Designing a minibinder against an anti-sigma factor antagonist

The starting design, an 89-residue minibinder, lays two helices against an anti-sigma factor antagonist from Pseudonocardiaceae, possibly one domain of a larger protein. Every structure and outcome here is computed, and none is measured in an assay.

Target: MTEHTTGRVTTTELDDGLLLVHVSGSLDAASHRPVAAELNALFERRPPSMVLDLREVDFMGSAGIALLINAKHRAGRLGTPFAVVADSRSVLRPLQISQVDGALPVHPTVDAAVAAVRLVST

Starting design: SIDFLKDLFNIIKRIGQYIFDNGYDDEDDKDFLEDLIDLFLEYVEEYESSEEEEEEEEEEDDSDEEEELKEMKKRVQKIRKRLKKLKKN

This is the structural model for those sequences.
């Protein structure tokens, strides 16, 4: 059943080089490794900060949790300020069940996440 | 890295504890945990393969990393067994 969505990544670079990474579709066993590979490549560009926007993600399974934890660790290794945007039940419920929201800087809006990572960058 | 695996392991423990304490009442939560366990074990295999390439990078005295991986795998399998028993009842 492939008619819905496949995990997809696009980016927007802001004025200060902040990389706003938009993820859409499903984060499941089939899509999480390709999406993780794209994120890793973006981290290797060494942006001053990164915001991962999950507002267009319509399903997130446990593979999505693993993807976010991997991104957190890569950000930490590279010293890249990192935040996540999530406002849908499809993403928030897995985060709450996993109790990952205490370990990840999750924000309800892009503006809040951008402000947070810019504050750490200075 | 081992810290990534440790975080996944802690998440597995937390979800497992939640399910066991609340009596298993949502099959979606159990499936979520089973999928995460499968994925964790997959990542451990990948880490163990890559560690063979990087074994000279590690100070030998810190072979506790291997022991930690072994313990995490054992405890995850125990959680899986307990989860399967819960589904039968």
């Amino acid at each position: 059943m492939t008619e819905h969505t496949t995990g997809r990544v696009t980016t927007t670079e802001l004025d200060d080089g902040l990389l706003l990474v938009h993820v859409s579709g499903s984060l499941d066993a089939a899509s999480h490794r390709p999406v993780a590979a794209e994120l890793n490549a973006l981290f290797e560009r060494r942006p001053p900060s990164m915001v991962l926007d999950l507002r267009e993600v319509d399903f997130m399974g446990s593979a999505g949790i693993a993807l976010l934890i991997n991104a957190k660790h890569r950000a930490g290794r590279l010293g890249t300020p990192f935040a996540v945007v999530a406002d849908s039940r499809s993403v928030l419920r897995p985060l709450q069940i996993s109790q990952v929201d205490g370990a990840l800087p999750v924000h309800p809006t892009v503006d809040a996440a951008v402000a947070a990572v810019r504050l750490v960058s200075t | 890295s081992i810290d990534f695996l440790k975080d996944l392991f802690n998440i597995i423990k937390r979800i497992g504890q939640y399910i066991f304490d609340n009596g298993y009442d949502d099959e979606d939560d159990k499936d979520f945990l089973e999928d995460l366990i499968d994925l964790f074990l997959e990542y451990v295999e990948e880490y163990e393969s890559s560690e063979e390439e990087e074994e000279e990078e590690e100070e030998e005295d810190d072979s506790d990393e291997e022991e930690e991986l072994k313990e995490m795998k054992k405890r995850v399998q125990k959680i899986r067994k307990r989860l399967k028993k819960l589904k039968k009842n």

On the binder's first helix, F4, L8, I11 and I15 cover target A66, I69, N70, H73, I97, S98 and V100. Binder D7 pairs with target K72, and binder R14 lies against target Q99. On the second helix, F32, L36 and L39 gather around target S62 and A63, while D29 forms a salt bridge with target R93, and E42 and E46 with target R33.

Each mutant is compared with the reference, the best design so far, and its edits are discarded unless it becomes the new reference.

1. Would we regret ordering I15M/L39I? Result: Not really; predicted binding is about unchanged. M15 keeps target S98 but loses I97, while I39 keeps target A63 and trades H32 for S62. Both sites stay hydrophobic, which may explain the tolerance. The starting design remains the reference.

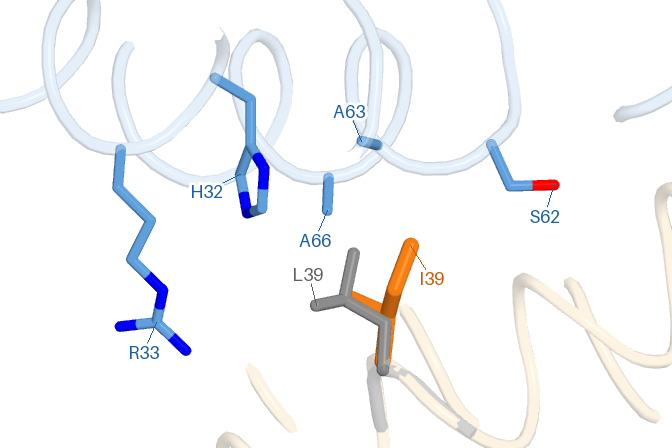
L39I near target H32, S62 and A63, with the old side chain gray, the new one orange and target residues blue. Here and below, any dashes link polar atoms that lie close in one sampled model; the description keeps to bonds found in a majority of the models.

2. Is R14F/D35Y expected to bind the target worse? Result: Yes, far worse. R14 lies against target Q99 and D35 grazes target S62 in the reference, but the mutant cannot be placed reliably. Bulky rings may suit these polar neighbors poorly, though either edit could be responsible.

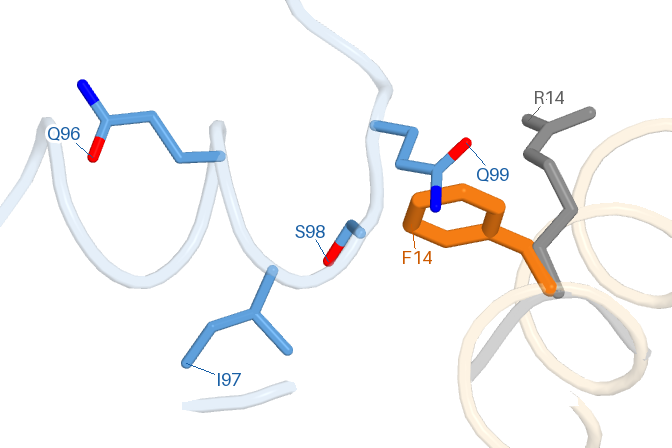
R14F laid onto the earlier design's pose, near target I97, S98 and Q99.

3. Does predicted binding get better or worse with R14Q/I15K? Result: Worse, most likely. Q14 only brushes target Q99, and K15 only brushes target I97, where isoleucine sits against both I97 and S98. The salt bridge from binder D29 to target R93 also goes. A charged lysine is plausibly a poor partner for the target's nonpolar I97.

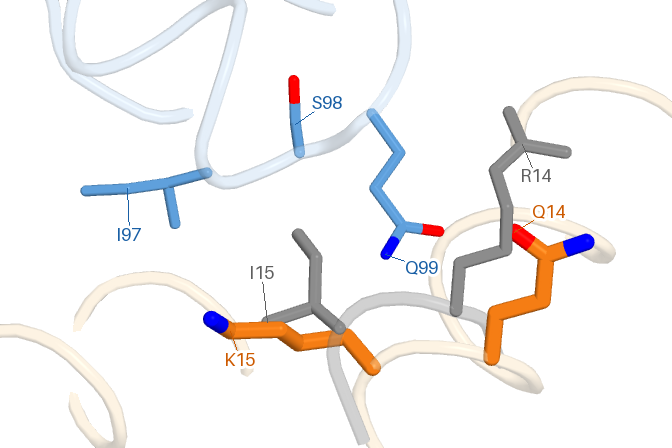
I15K and R14Q beside target I97, S98 and Q99.

4. Is D26E/D35T an order we would regret? Result: Not really; computed binding stays about level. In a binder loop, the longer E26 forms a salt bridge with target R93, which aspartate hardly reaches. T35 skims target S62 as before. The new charge pair brings no evident gain, and neither edit is kept.

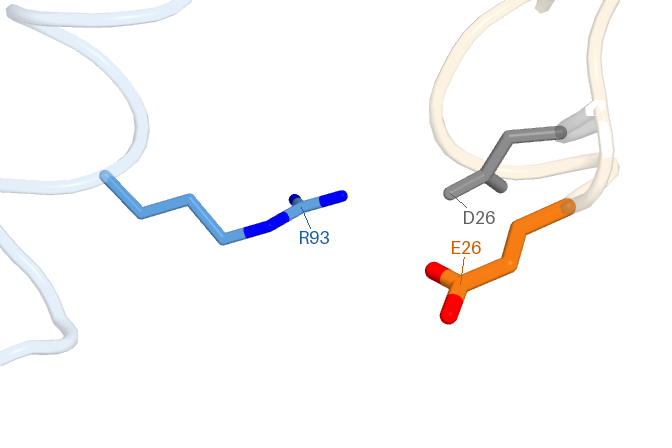
D26E beside target R93.

5. Do we expect F32L/L36S to bind worse? Result: Yes, worse. L32 retains phenylalanine's partners, target G61, S62, I65 and P94. S36, however, gives up leucine's packing and backbone hydrogen bond with target S62. Both side chains shrink, so less buried surface may be the cost, despite new contacts along the binder's first helix.

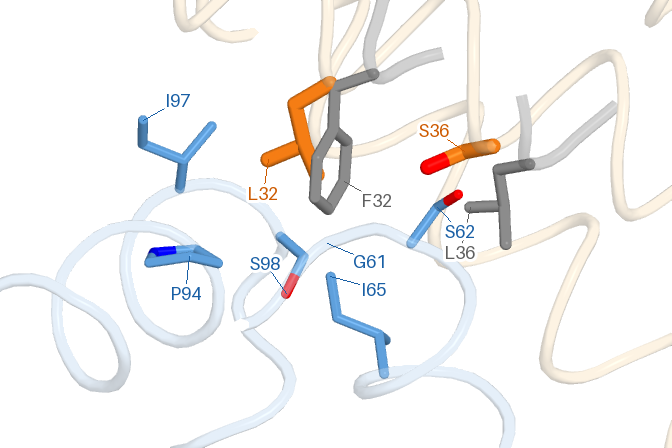
F32L and L36S near target G61, S62, I65 and P94.

6. Which way does predicted binding move with D7E/L39D? Result: Most likely it gets worse. No dependable placement emerges, so the new contacts are unknown. D7E preserves the charge facing target K72, whereas L39D puts an acid where leucine meets target H32 and A63. Chemistry makes L39D the likelier cause.

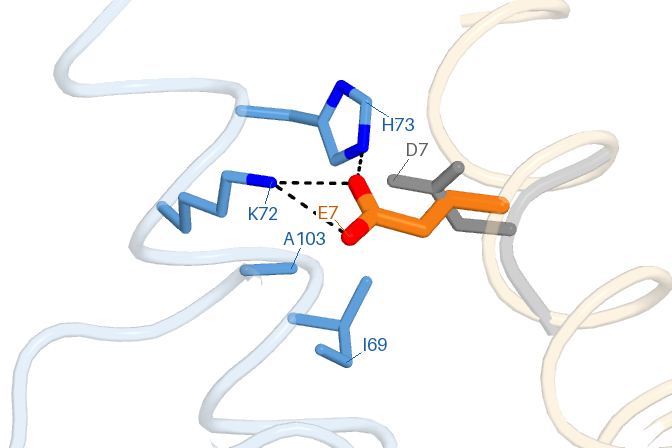
D7E near target I69, K72 and H73.

7. Would ordering F32Q/E42T be a mistake? Result: Probably; modelled binding gets worse. Q32 keeps target G61 and hydrogen-bonds through its backbone to target S62, but leaves the nonpolar I65 and P94. T42 loses the salt bridge to target R33, and those from binder D29 and E46 vanish too. Hydrophobic cover and charge pairing fall together, so their effects cannot be separated.

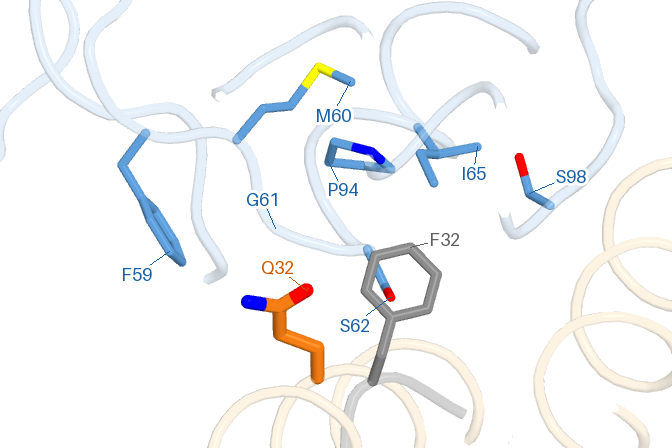
F32Q near target G61, S62, I65 and P94.

8. Is L8G/R14Q predicted to bind worse? Result: Yes, worse, and how it sits is uncertain. Glycine removes the side chain that covers target A66 and tends to destabilize helices. Glutamine shortens and neutralizes the residue facing target Q99. R14Q has now lost twice, but never alone.

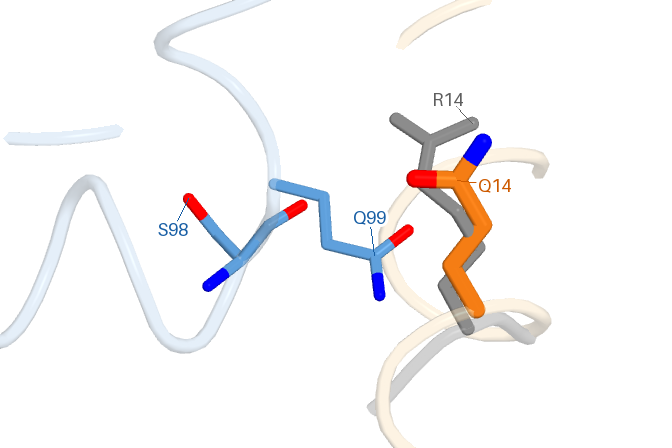
R14Q beside target S98 and Q99.

9. Should we expect better or worse binding from F4Y/I15E? Result: Far worse, most likely. The mutant has no trustworthy position on the target. Y4 adds a hydroxyl to the ring facing target I69, N70 and H73, and E15 brings charge to the site beside target I97. Together with I15K, this suggests that binder position 15 dislikes either charge.

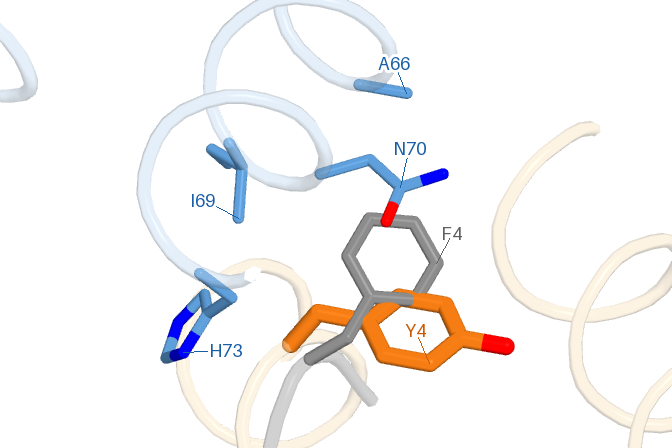
F4Y near target I69, N70 and H73.

10. Would we be sorry to have ordered D35E/E46L? Result: Probably; predicted binding gets worse. E35 stays at the fringe of target S62, as aspartate does. L46 cannot form glutamate's salt bridge with target R33 and finds no lasting partner. That lost pairing is the likelier explanation.

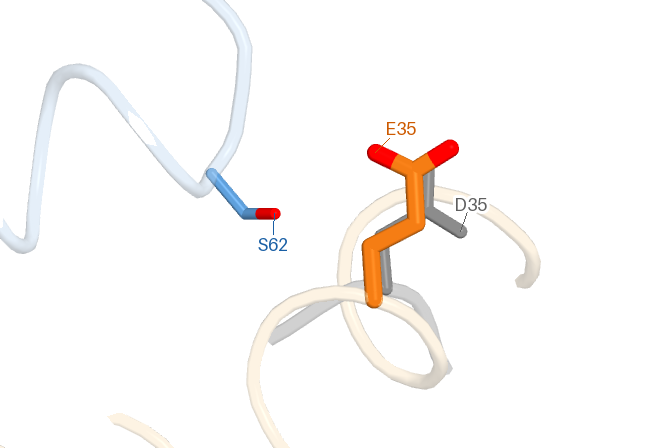
D35E beside target S62.

11. Will F4M/L36A bind worse in the prediction? Result: Yes, worse. M4 keeps target I69 and N70 and reaches A66, but loses the ring's contact with target H73. A36 preserves the backbone hydrogen bond to target S62 without leucine's packing. As with L36S, a small residue may leave this spot poorly covered.

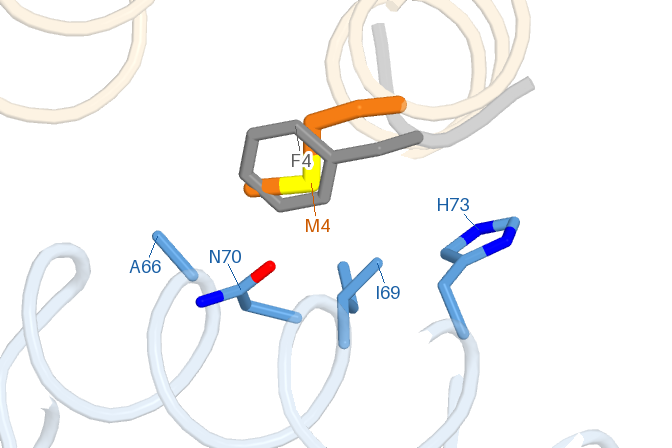
F4M near target A66, I69, N70 and H73.

12. Is computed binding better or worse with F4W/D7E? Result: Far better, most likely. W4 meets the same target I69, N70 and H73 with a broader ring. E7 keeps the salt bridge to target K72 and the hydrogen bond to H73, and now also rests against I69. Binder R14 gains a hydrogen bond to the backbone of target Q99, although binder D29 loses its salt bridge and F32 leaves target I65. Fuller coverage around target I69 may explain the gain, but neither edit is isolated. This mutant becomes the reference.

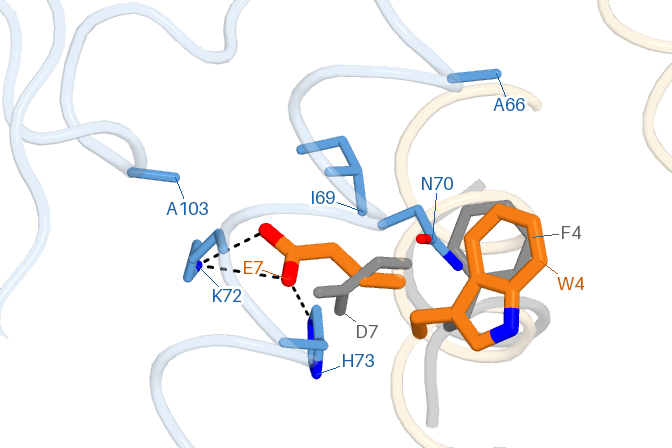
F4W and D7E near target I69, N70, K72 and H73.

13. Is D3T/F32T something we would regret ordering? Result: Probably; predicted binding gets far worse. T3 moves from a glancing to a closer contact with target H73. T32, though, keeps only a backbone hydrogen bond to target S62, losing the ring's packing against G61, S62, P94 and I97. Threonine seems too small and polar to replace it.

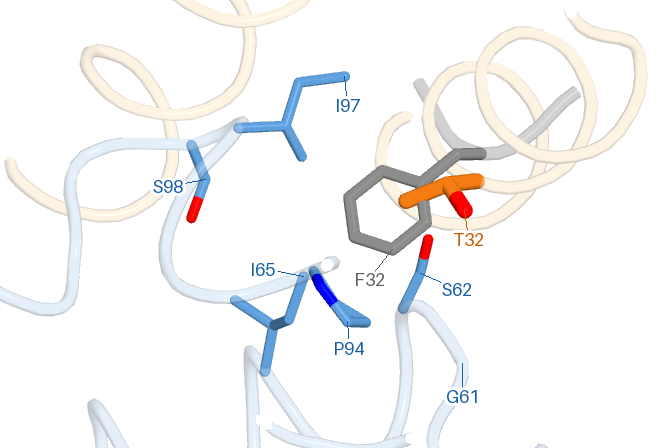
F32T near target G61, S62, P94 and I97.

14. Is W4H/L8Y expected to bind worse? Result: Yes, far worse, with no convincing arrangement on the target. Histidine offers target I69, N70 and H73 a smaller, more polar ring than tryptophan. Tyrosine may crowd the space that L8 fills against target A66 and I69.

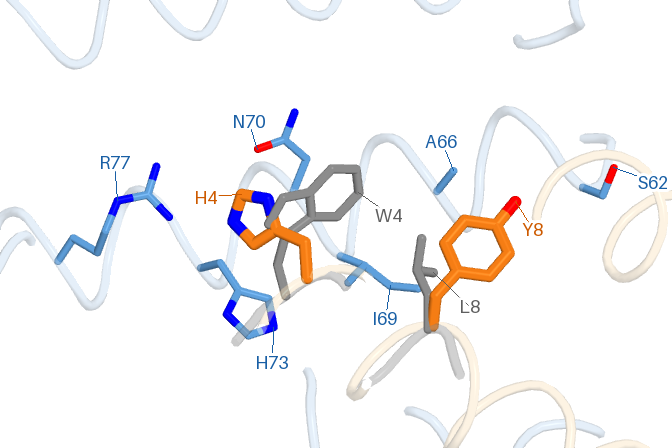
W4H and L8Y near target A66, I69, N70 and H73.

15. Does W4N/F32S make predicted binding better or worse? Result: Far worse, most likely. The mutant's placement is too uncertain to read contacts from. Small polar residues replace the aromatic rings beside target H73 and P94, which presumably strips buried surface from both helices at once.

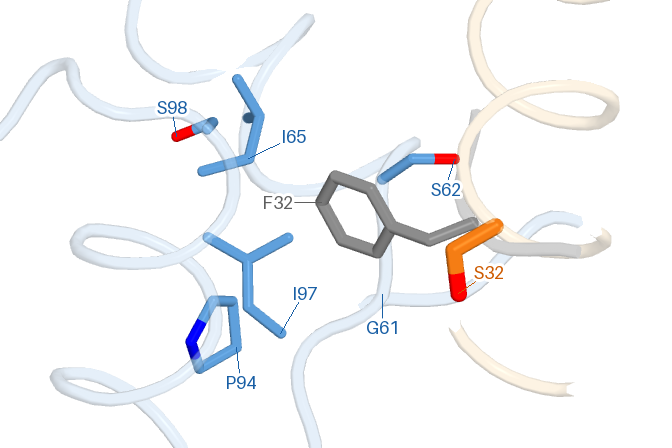
F32S laid onto the earlier design's pose, near target G61, S62, P94 and I97.

16. Would we regret an order for E7R/E42I? Result: Probably; modelled binding gets far worse, and the pose is unresolved. In the reference, these glutamates pair with target K72 and R33. Arginine would set like charges together at the first site, and isoleucine offers no charge at the second.

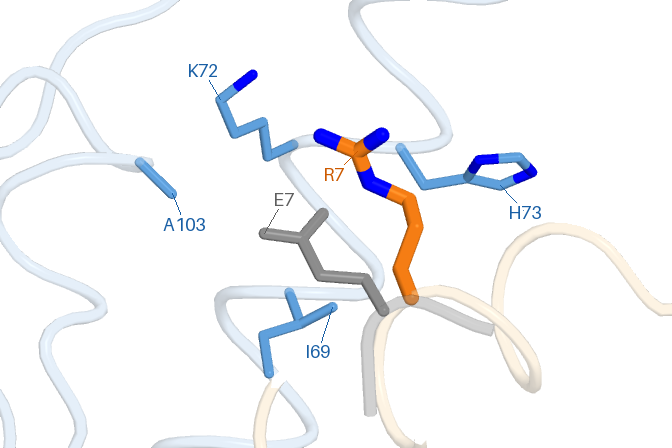
E7R near target I69, K72 and H73.

17. Is D29Y/F32S predicted to bind the target worse? Result: Yes, far worse. Y29 leans on target I97, which aspartate only grazes. S32 adds hydrogen bonding with target S62 but surrenders all of phenylalanine's packing, and the first helix loses contacts too. Polar bonds here apparently do not make up for the ring.

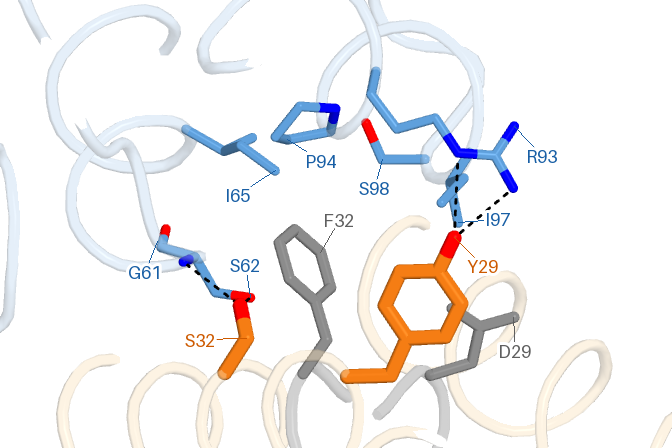
F32S and D29Y near target S62, R93, P94 and I97.

18. Do we expect binding to get better or worse with I15M/E51L? Result: Better, most likely. M15 reaches target I97 as well as S98, the reference isoleucine's partner. Binder F32 regains target I65 and binder Y43 meets target A66, while binder I11 loses target S98. Position 51 makes no lasting contact before or after. Methionine's reach may help, but I15M brought no gain alongside L39I, and E51L could act indirectly. This mutant becomes the reference.

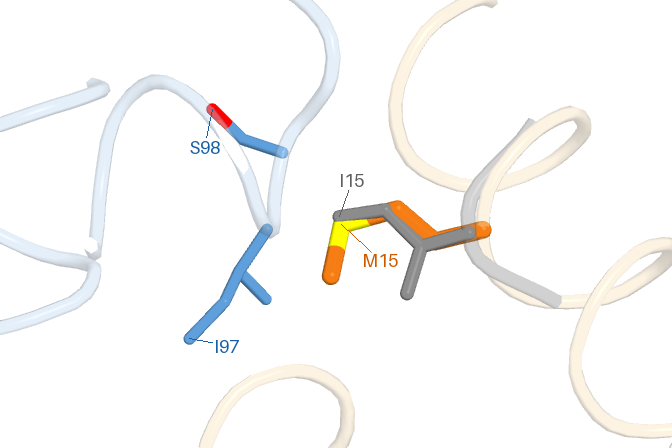
I15M beside target I97 and S98.

19. Is L39F/S49A an order we would regret? Result: Probably; predicted binding gets far worse. F39 touches target A29, H32 and S62 in addition to leucine's partner, A63, while position 49 stays clear of the target. Yet binder F32 loses its backbone hydrogen bond to target S62, and binder Y43 leaves target R33. The larger ring may wedge the second helix out of place.

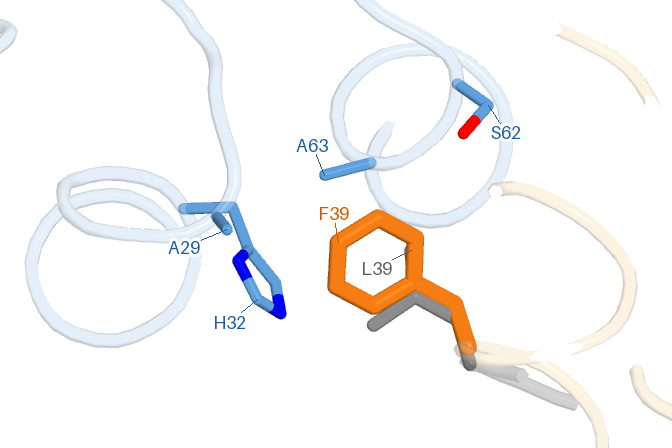
L39F near target A29, H32, S62 and A63.

The best design overall is mutant 18, carrying F4W/D7E/I15M/E51L. Its interface is modelled with confidence, and it is predicted to bind far better than the start.

Final design: SIDWLKELFNIIKRMGQYIFDNGYDDEDDKDFLEDLIDLFLEYVEEYESSLEEEEEEEEEDDSDEEEELKEMKKRVQKIRKRLKKLKKN

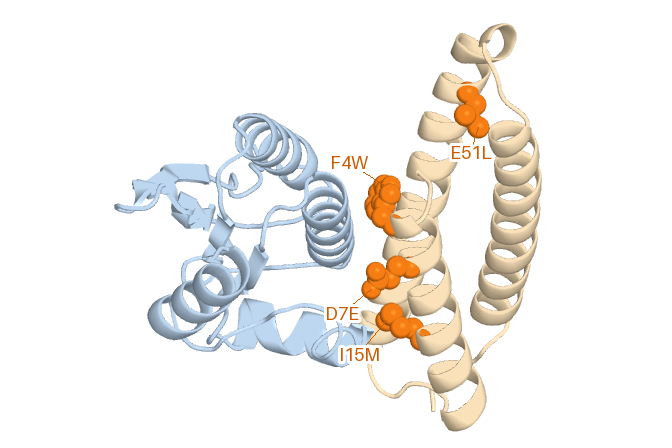
The final complex, with the target pale blue, the binder pale orange and side chains that differ from the start as orange spheres.

What does this target want from a binder? Since edits come in pairs, each preference is an inference. On the first helix, the predictions favor tryptophan at 4 against target N70 and H73, with glutamate at 7 pairing with target K72. They favor aliphatic residues at 8 and 11 over target I69, arginine at 14 to hydrogen-bond with the backbone of target S98 and Q99, and a hydrophobic residue such as methionine at 15 beside target I97.

On the second helix, they favor phenylalanine at 32 across target G61, S62, I65, P94 and I97, leucine at 36 against target S62, and a medium aliphatic residue at 39 over target A63. Glutamates at 42 and 46 suit target R33. Binder Y43 also hydrogen-bonds to target H32, though it is never varied.

The predictions disfavor small or polar residues at binder positions 4, 32 and 36, charge at 15, an acid at 39, glycine at 8, bulky rings at 8 or 39, and losing the acids that face target K72 and R33.